Designing a minibinder against a glutathione transferase

The target is glutathione transferase from Paramuricea clavata.

Target sequence: MPVYKLIYFKSRGRGEMIRLAFAAAGVKYEDCRLTREEFEELKASGIVPFDQLPILEVDGKILAKSMTICKYVARETGFAPTESFEVAKADMIVDGIDDLTDKGVQVFIEKDEETKELWVNFA

Starting binder: GDDYVDEFIDKFDDFRKKIKKKARKLLKNEVSTKTKIYVRVIIGLRFIKFYEPFKLFIEYYIKKKKKKKNQ

Computed backbone of the complex, before any changes:
Amino acid sequence: MPVYKLIYFKSRGRGEMIRLAFAAAGVKYEDCRLTREEFEELKASGIVPFDQLPILEVDGKILAKSMTICKYVARETGFAPTESFEVAKADMIVDGIDDLTDKGVQVFIEKDEETKELWVNFA
Amino acid sequence: GDDYVDEFIDKFDDFRKKIKKKARKLLKNEVSTKTKIYVRVIIGLRFIKFYEPFKLFIEYYIKKKKKKKNQ
């Protein structure tokens, strides 16, 4: 069994669903939580792809991007679908929800100029 | 209070509920139980990534409102 180390911040954020994926699979992992200072040091060392967290160490090998990590963990633990059409149906539902989410956010932001302006200043 | 801020928070919460309801409907009869769990994990992560900027925006606006009130 590989040695898994998830590197993220203390917050739930983008690490939470990955933590839940490990828990649902019943797979042990090291939950490494960094401060901002520790992240800056790690980033300076050059091992952080795309200069962002989360990253997952798998027997010392680095994987980045929260969605990639989540899908990888699901595959390795037998959690993800493997039959071709079932995978396609899963992808179809995820992509459909993504489209609805994106369109809904755009309509919400575009209807309200003040909200759009505040959003731009934070994004 | 600030009716605009309250309306914004309500609209955002309604949007979240609509997305969750649609996801539940799409999952109901389309895939196996294991695949339902997988899809819910993936959608959950996409929603958190999408929600995170809105949460920070709301918190910033509320703090800005409190600062004005305390002057």

Every structure and every effect on binding described here is computed, and none is measured.

Problem. The starting binder is our first incumbent, the best design so far, but the model cannot place it reliably, so its contacts are unknown. What do I42L and E52D, in its second helix, do?

Solution. Predicted binding is about the same, and neither mutation is kept. Leu42 lies against the target's Met67, Lys71 and Val94, while Asp52 only grazes target Arg12.

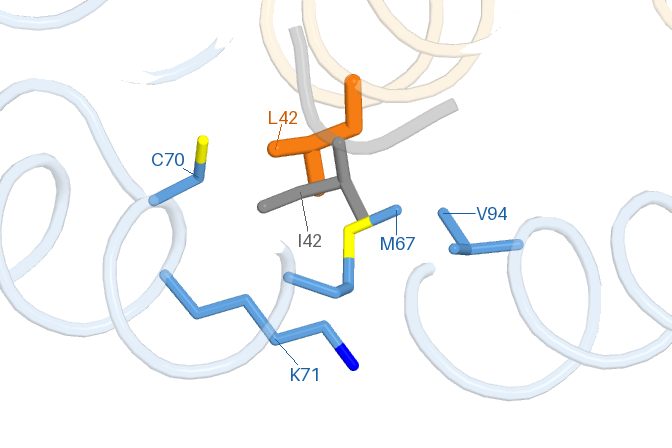
I42L near target Met67, Lys71 and Val94, with the old side chain gray, the new one orange and target residues blue. These views use one predicted model apiece and draw its polar contacts as dashes; the text counts only contacts that most of the models share.

Problem. Still without contacts to guide us, what should we expect from A23D in the first helix and K34E in the second?

Solution. The pair ranks lower and is dropped. This variant has no reliable placement either, so contacts cannot explain the result.

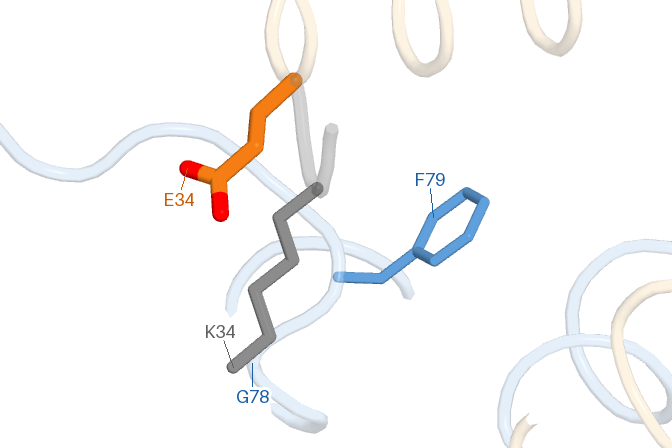
K34E beside target Gly78 and Phe79.

Problem. F8Q and K11R change two first-helix residues whose partners are likewise unknown. Does that matter?

Solution. The pair is predicted to improve binding and becomes the incumbent. Gln8 brushes target Phe108, while Arg11 rests on that residue and hydrogen-bonds to its backbone. This may anchor the helix despite the like charge of target Lys111 nearby, though neither mutation can be credited alone.

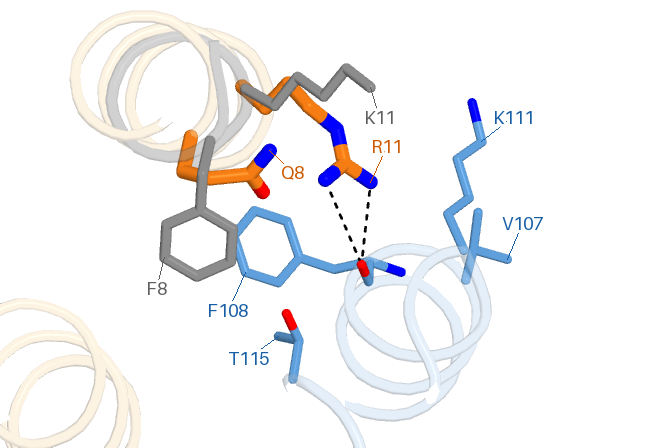
K11R and F8Q near target Phe108 and Lys111.

Problem. In the first helix, Phe15 touches target Thr101 and Gly104. What follows when F15I trades its ring for a smaller, branched side chain?

Solution. Predicted binding is stronger, and the mutation stays. Ile15 meets target Gly104 and Phe108. Distant contacts shift too, with binder Val39 gaining target Ile93, so the smaller residue may let the whole binder settle differently.

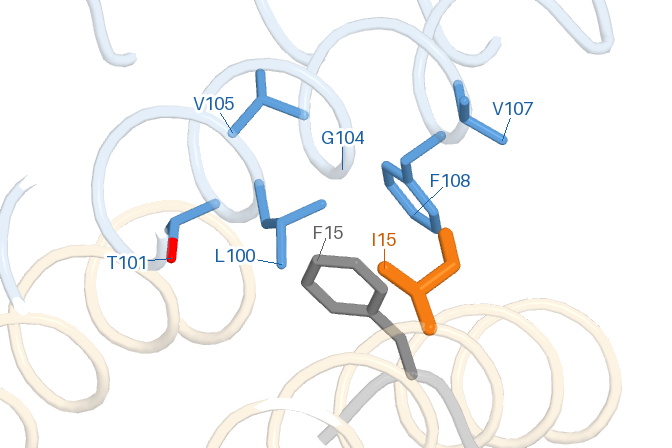
F15I among target Thr101, Gly104 and Phe108.

Problem. In the second helix, Ile37 has no consistent partner and Pro53 touches target Trp119. How do I37L and P53A fare?

Solution. The design ranks far higher, and both mutations are carried forward. Leu37 reaches target Phe79 and Ala53 meets target Val105, although binder Arg11 loses its hydrogen bond. Proline disrupts helices, whereas alanine and leucine favor them, so a more regular helix and the new hydrophobic contact could both contribute.

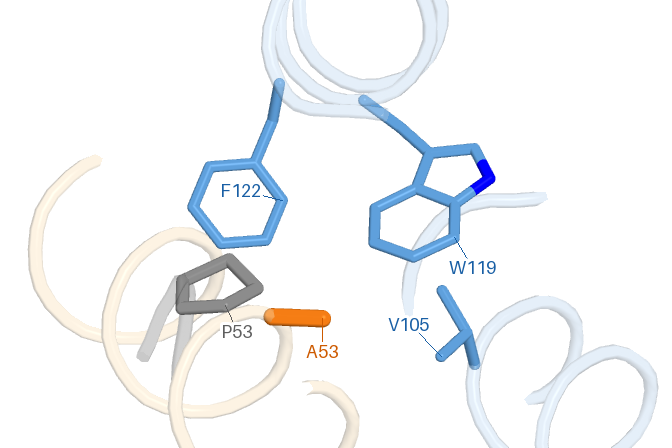
P53A with target Val105, Trp119 and Phe122.

Problem. On the same helix, Val41 touches target Met17, and Ile42 sits among target Met67, Cys70, Lys71 and Val94. What comes of V41L with I42L?

Solution. The prediction hardly moves, and the incumbent stands. Leu41 adds target Ala21 and Phe79, while Leu42 keeps the same neighbors. This hydrophobic patch may already be adequately filled.

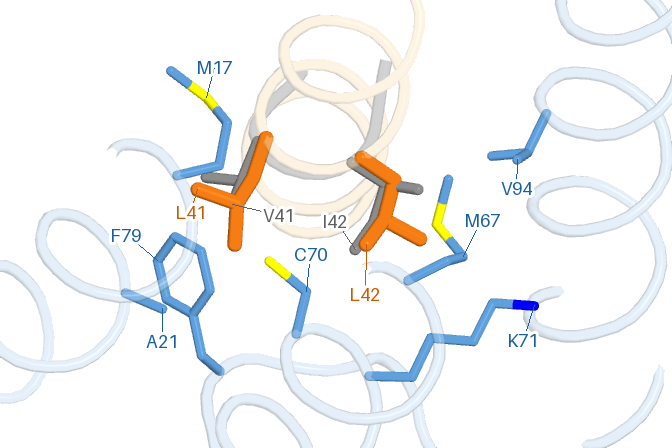
V41L and I42L against target Met17, Met67, Phe79 and Val94.

Problem. Further along, Phe47 covers target Ile97 and Thr101, and Lys49 lies against target Arg14. What is the effect of F47S with K49G?

Solution. The variant is far less likely to bind, by the model, and is discarded. It can no longer be placed reliably. Serine cannot cover a surface as a phenyl ring does, and glycine tends to loosen a helix, so either could be responsible.

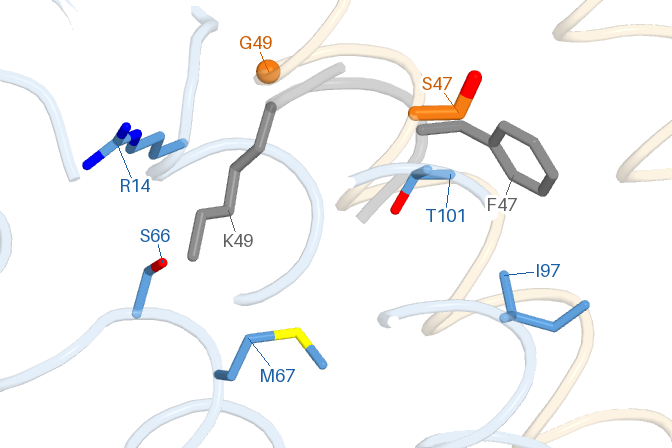
F47S and K49G laid onto the earlier design's pose, near target Arg14, Ile97 and Thr101.

Problem. Arg46, in the middle of the second helix, touches target Thr101 and forms a salt bridge with target Asp98. Where does R46V leave us?

Solution. It is predicted to improve binding and joins the incumbent. Val46 gives up the salt bridge but still touches both residues and adds target Ile97. A compact hydrophobic group probably suits this spot better than a long charged one, which is costly to strip of water.

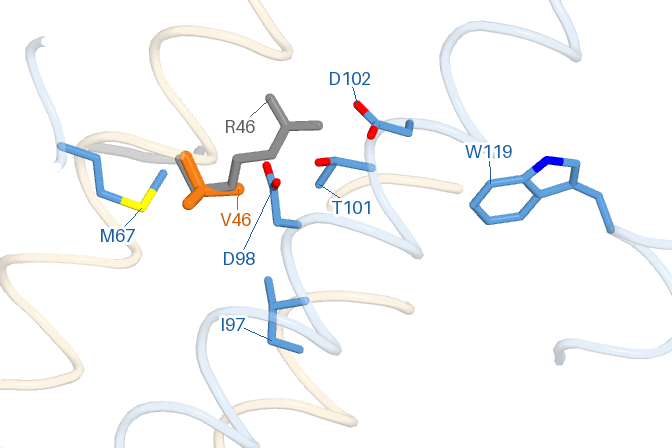
R46V facing target Ile97, Asp98 and Thr101.

Problem. The binder's Ala53 rests on target Val105. What does a long, positive side chain do here, in A53R?

Solution. It is predicted to be harmless, but brings no gain and is not kept. Arg53 retains the contact and forms a salt bridge with target Asp102. The attraction may only repay the cost of immobilizing and partly dehydrating the arginine.

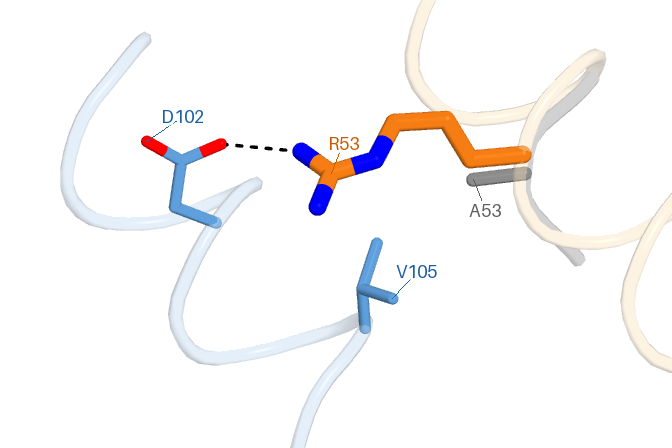
A53R beside target Asp102 and Val105.

Problem. Binder Ile42 still contacts target Met67, Cys70, Lys71 and Val94. What does I42L do on its own?

Solution. It ranks about level, so isoleucine remains. Leucine touches the same residues, suggesting that the site accepts either branching pattern.

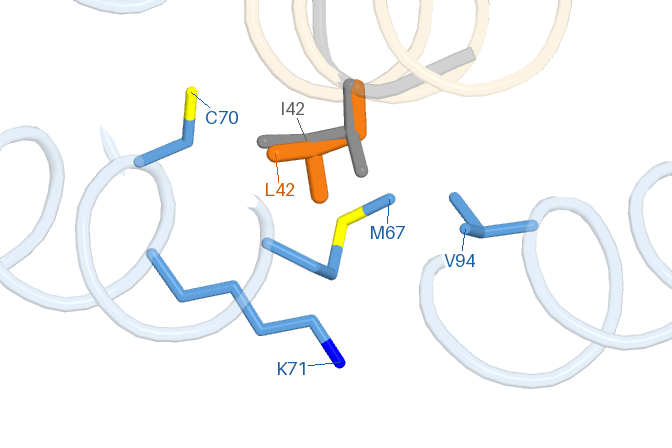
I42L among target Met67, Cys70, Lys71 and Val94.

Problem. Arg11 in the first helix leans on target Phe108, and Val39 in the second on target Ala90 and Ile93. How does the model respond to R11L with V39T?

Solution. Predicted binding is essentially unchanged, and the incumbent holds. Both new side chains keep the old partners. Position 11 apparently needs no charge in this design, and threonine closely mimics the shape of valine.

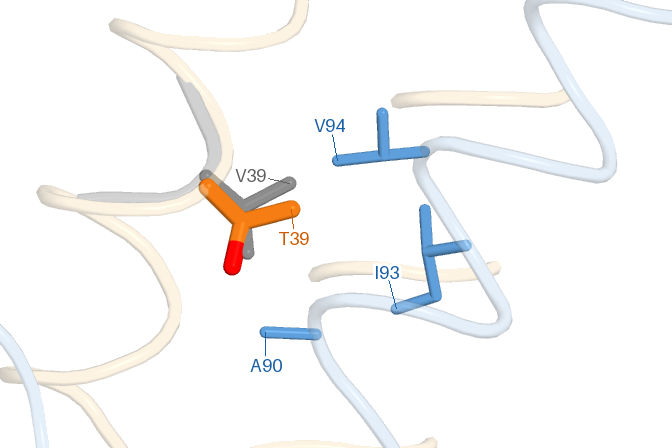
V39T near target Ala90, Ile93 and Val94.

Problem. Glu30, ending the first helix, touches target Met92 and hydrogen-bonds through its backbone to target Lys89. Ile43, in the second, touches target Val94 and Ile97. What about E30L with I43V?

Solution. This step is predicted to be neutral, and neither mutation is adopted. Leu30 contacts target Ile93 instead, while Val43 keeps its neighbors. Gains and losses elsewhere may roughly cancel.

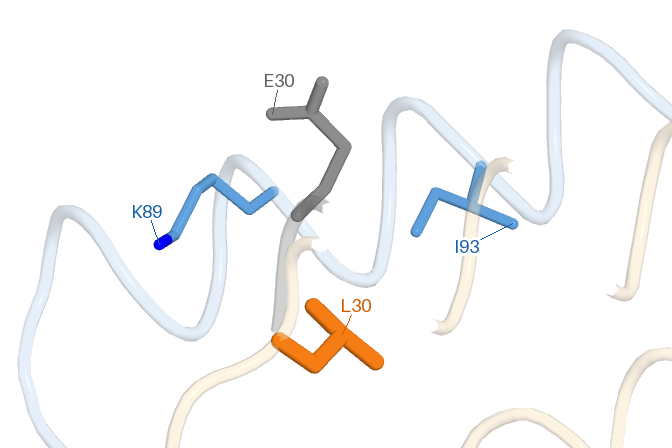
E30L near target Lys89 and Ile93, with the old binder laid onto the new pose.

Problem. In the second helix, Tyr38 spans target Ala74, Ala80, Pro81 and Ala90, and Glu52 forms a salt bridge with target Arg14. What happens with Y38L and E52W?

Solution. Predicted binding is far weaker, and the pair is rejected. Leu38 reaches only target Ala74 and Ala80, while Trp52 loses the bridge and touches target Phe122. Either loss could explain the fall, which comes despite new salt bridges from binder Lys49 to target Asp98 and Asp102.

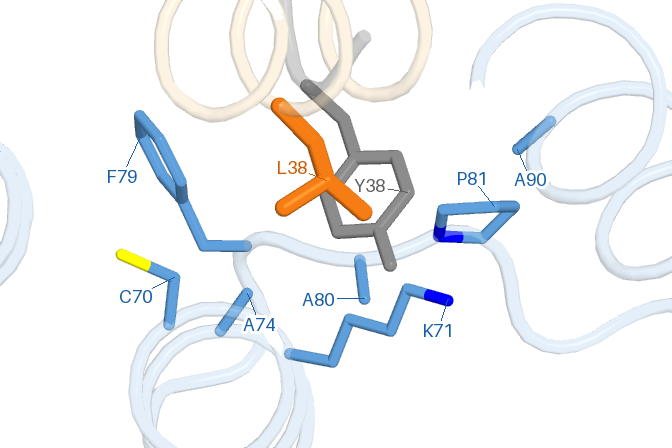
Y38L with target Ala74, Ala80, Pro81 and Ala90.

Problem. On that helix, Lys49 lies against target Arg14, and Phe54 against target Phe108. How do K49E and F54K change matters?

Solution. They are predicted to impair binding greatly and are left behind. Glu49 gains a salt bridge with target Arg14, but Lys54 finds no lasting partner, and binder Ile15 loses target Val107 and Trp119. The missing aromatic contact is a plausible cause, though this step does not isolate it.

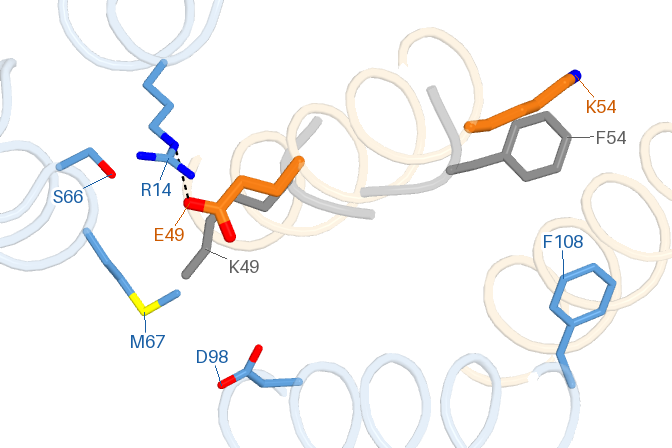
K49E and F54K with target Arg14 and Phe108.

Problem. Ile19, in the first helix, nestles among target Ile97, Leu100, Thr101, Trp119 and Phe122. Val31, in the binder's loop, touches target Glu86, Lys89 and Ile93. What do I19M and V31N bring?

Solution. The variant ranks far lower, and the incumbent is retained. Met19 keeps only target Leu100 and Thr101, and Asn31 makes no consistent contact. Flexible methionine may fit less snugly, and polar asparagine may replace valine poorly; their effects cannot be separated here.

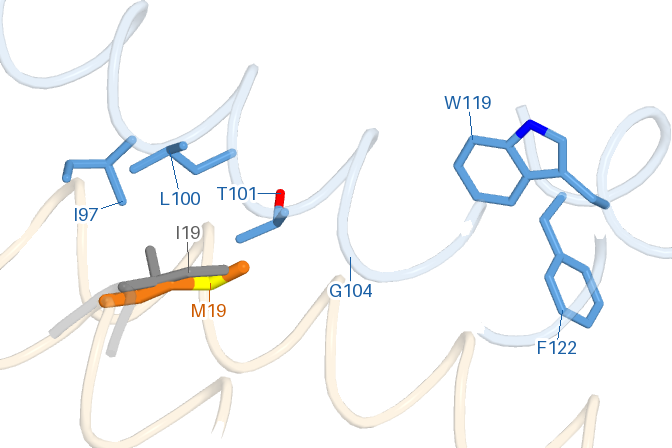
I19M among target Ile97, Leu100, Thr101, Trp119 and Phe122.

Problem. Binder Val39 still touches target Ala90 and Ile93. What does V39T do alone?

Solution. It makes little predicted difference, and valine stays. Thr39 holds the same partners while contacts elsewhere shift, suggesting that a small branched shape suffices even with a hydroxyl group.

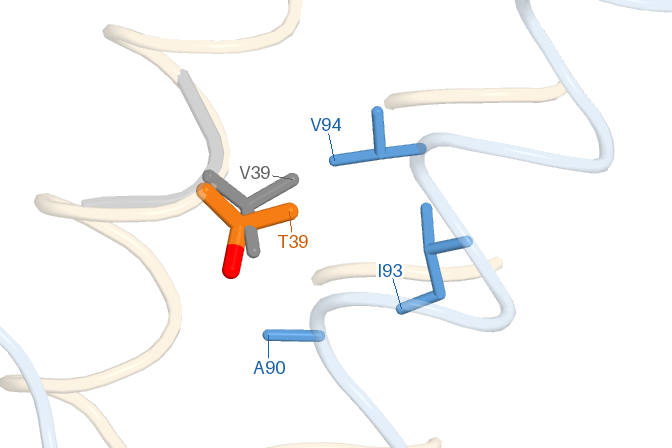
V39T against target Ala90 and Ile93.

The best design overall carries F8Q, K11R, F15I, I37L, R46V and P53A. It ranks far higher than the start, and its interface is confidently predicted.

Final binder: GDDYVDEQIDRFDDIRKKIKKKARKLLKNEVSTKTKLYVRVIIGLVFIKFYEAFKLFIEYYIKKKKKKKNQ

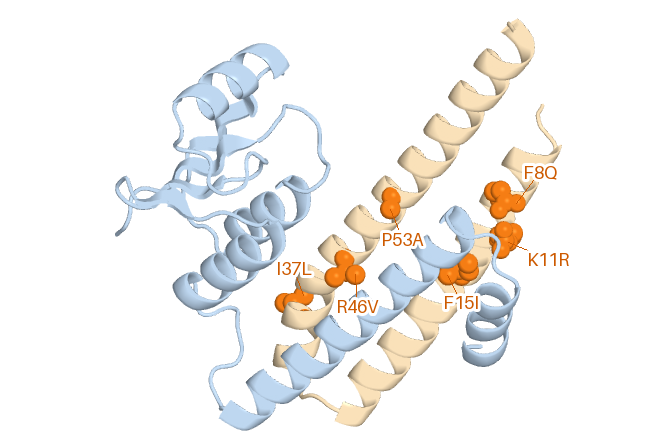
The final complex, with the target pale blue, the binder pale orange and side chains that differ from the start as orange spheres.

What, then, does this target want? The predictions favor a broad, mostly hydrophobic face on two helices. In the binder's first helix and loop, that means branched side chains: Ile15 against target Phe108, Ile19 between target Ile97 and Trp119, and Val31 against target Ile93. In the second helix, it means aliphatic residues at 37 and 41 to 43, compact Val46 beside target Ile97, and a helix-friendly residue at 53. Aromatic Tyr38, Phe47 and Phe54, over target Pro81, Ile97 and Phe108 respectively, appear worth preserving, as do Lys49 and Glu52 beside target Arg14. Only the gains at binder positions 15 and 46 come from single mutations, so the other preferences are less certain.

The model tolerates similar side chains at binder positions 39 and 41 to 43, and larger changes at 11, 30 and 53. It argues against replacing well-packed hydrophobic residues with polar ones of a different shape, putting proline or glycine in the second helix, or counting on an added salt bridge to strengthen predicted binding.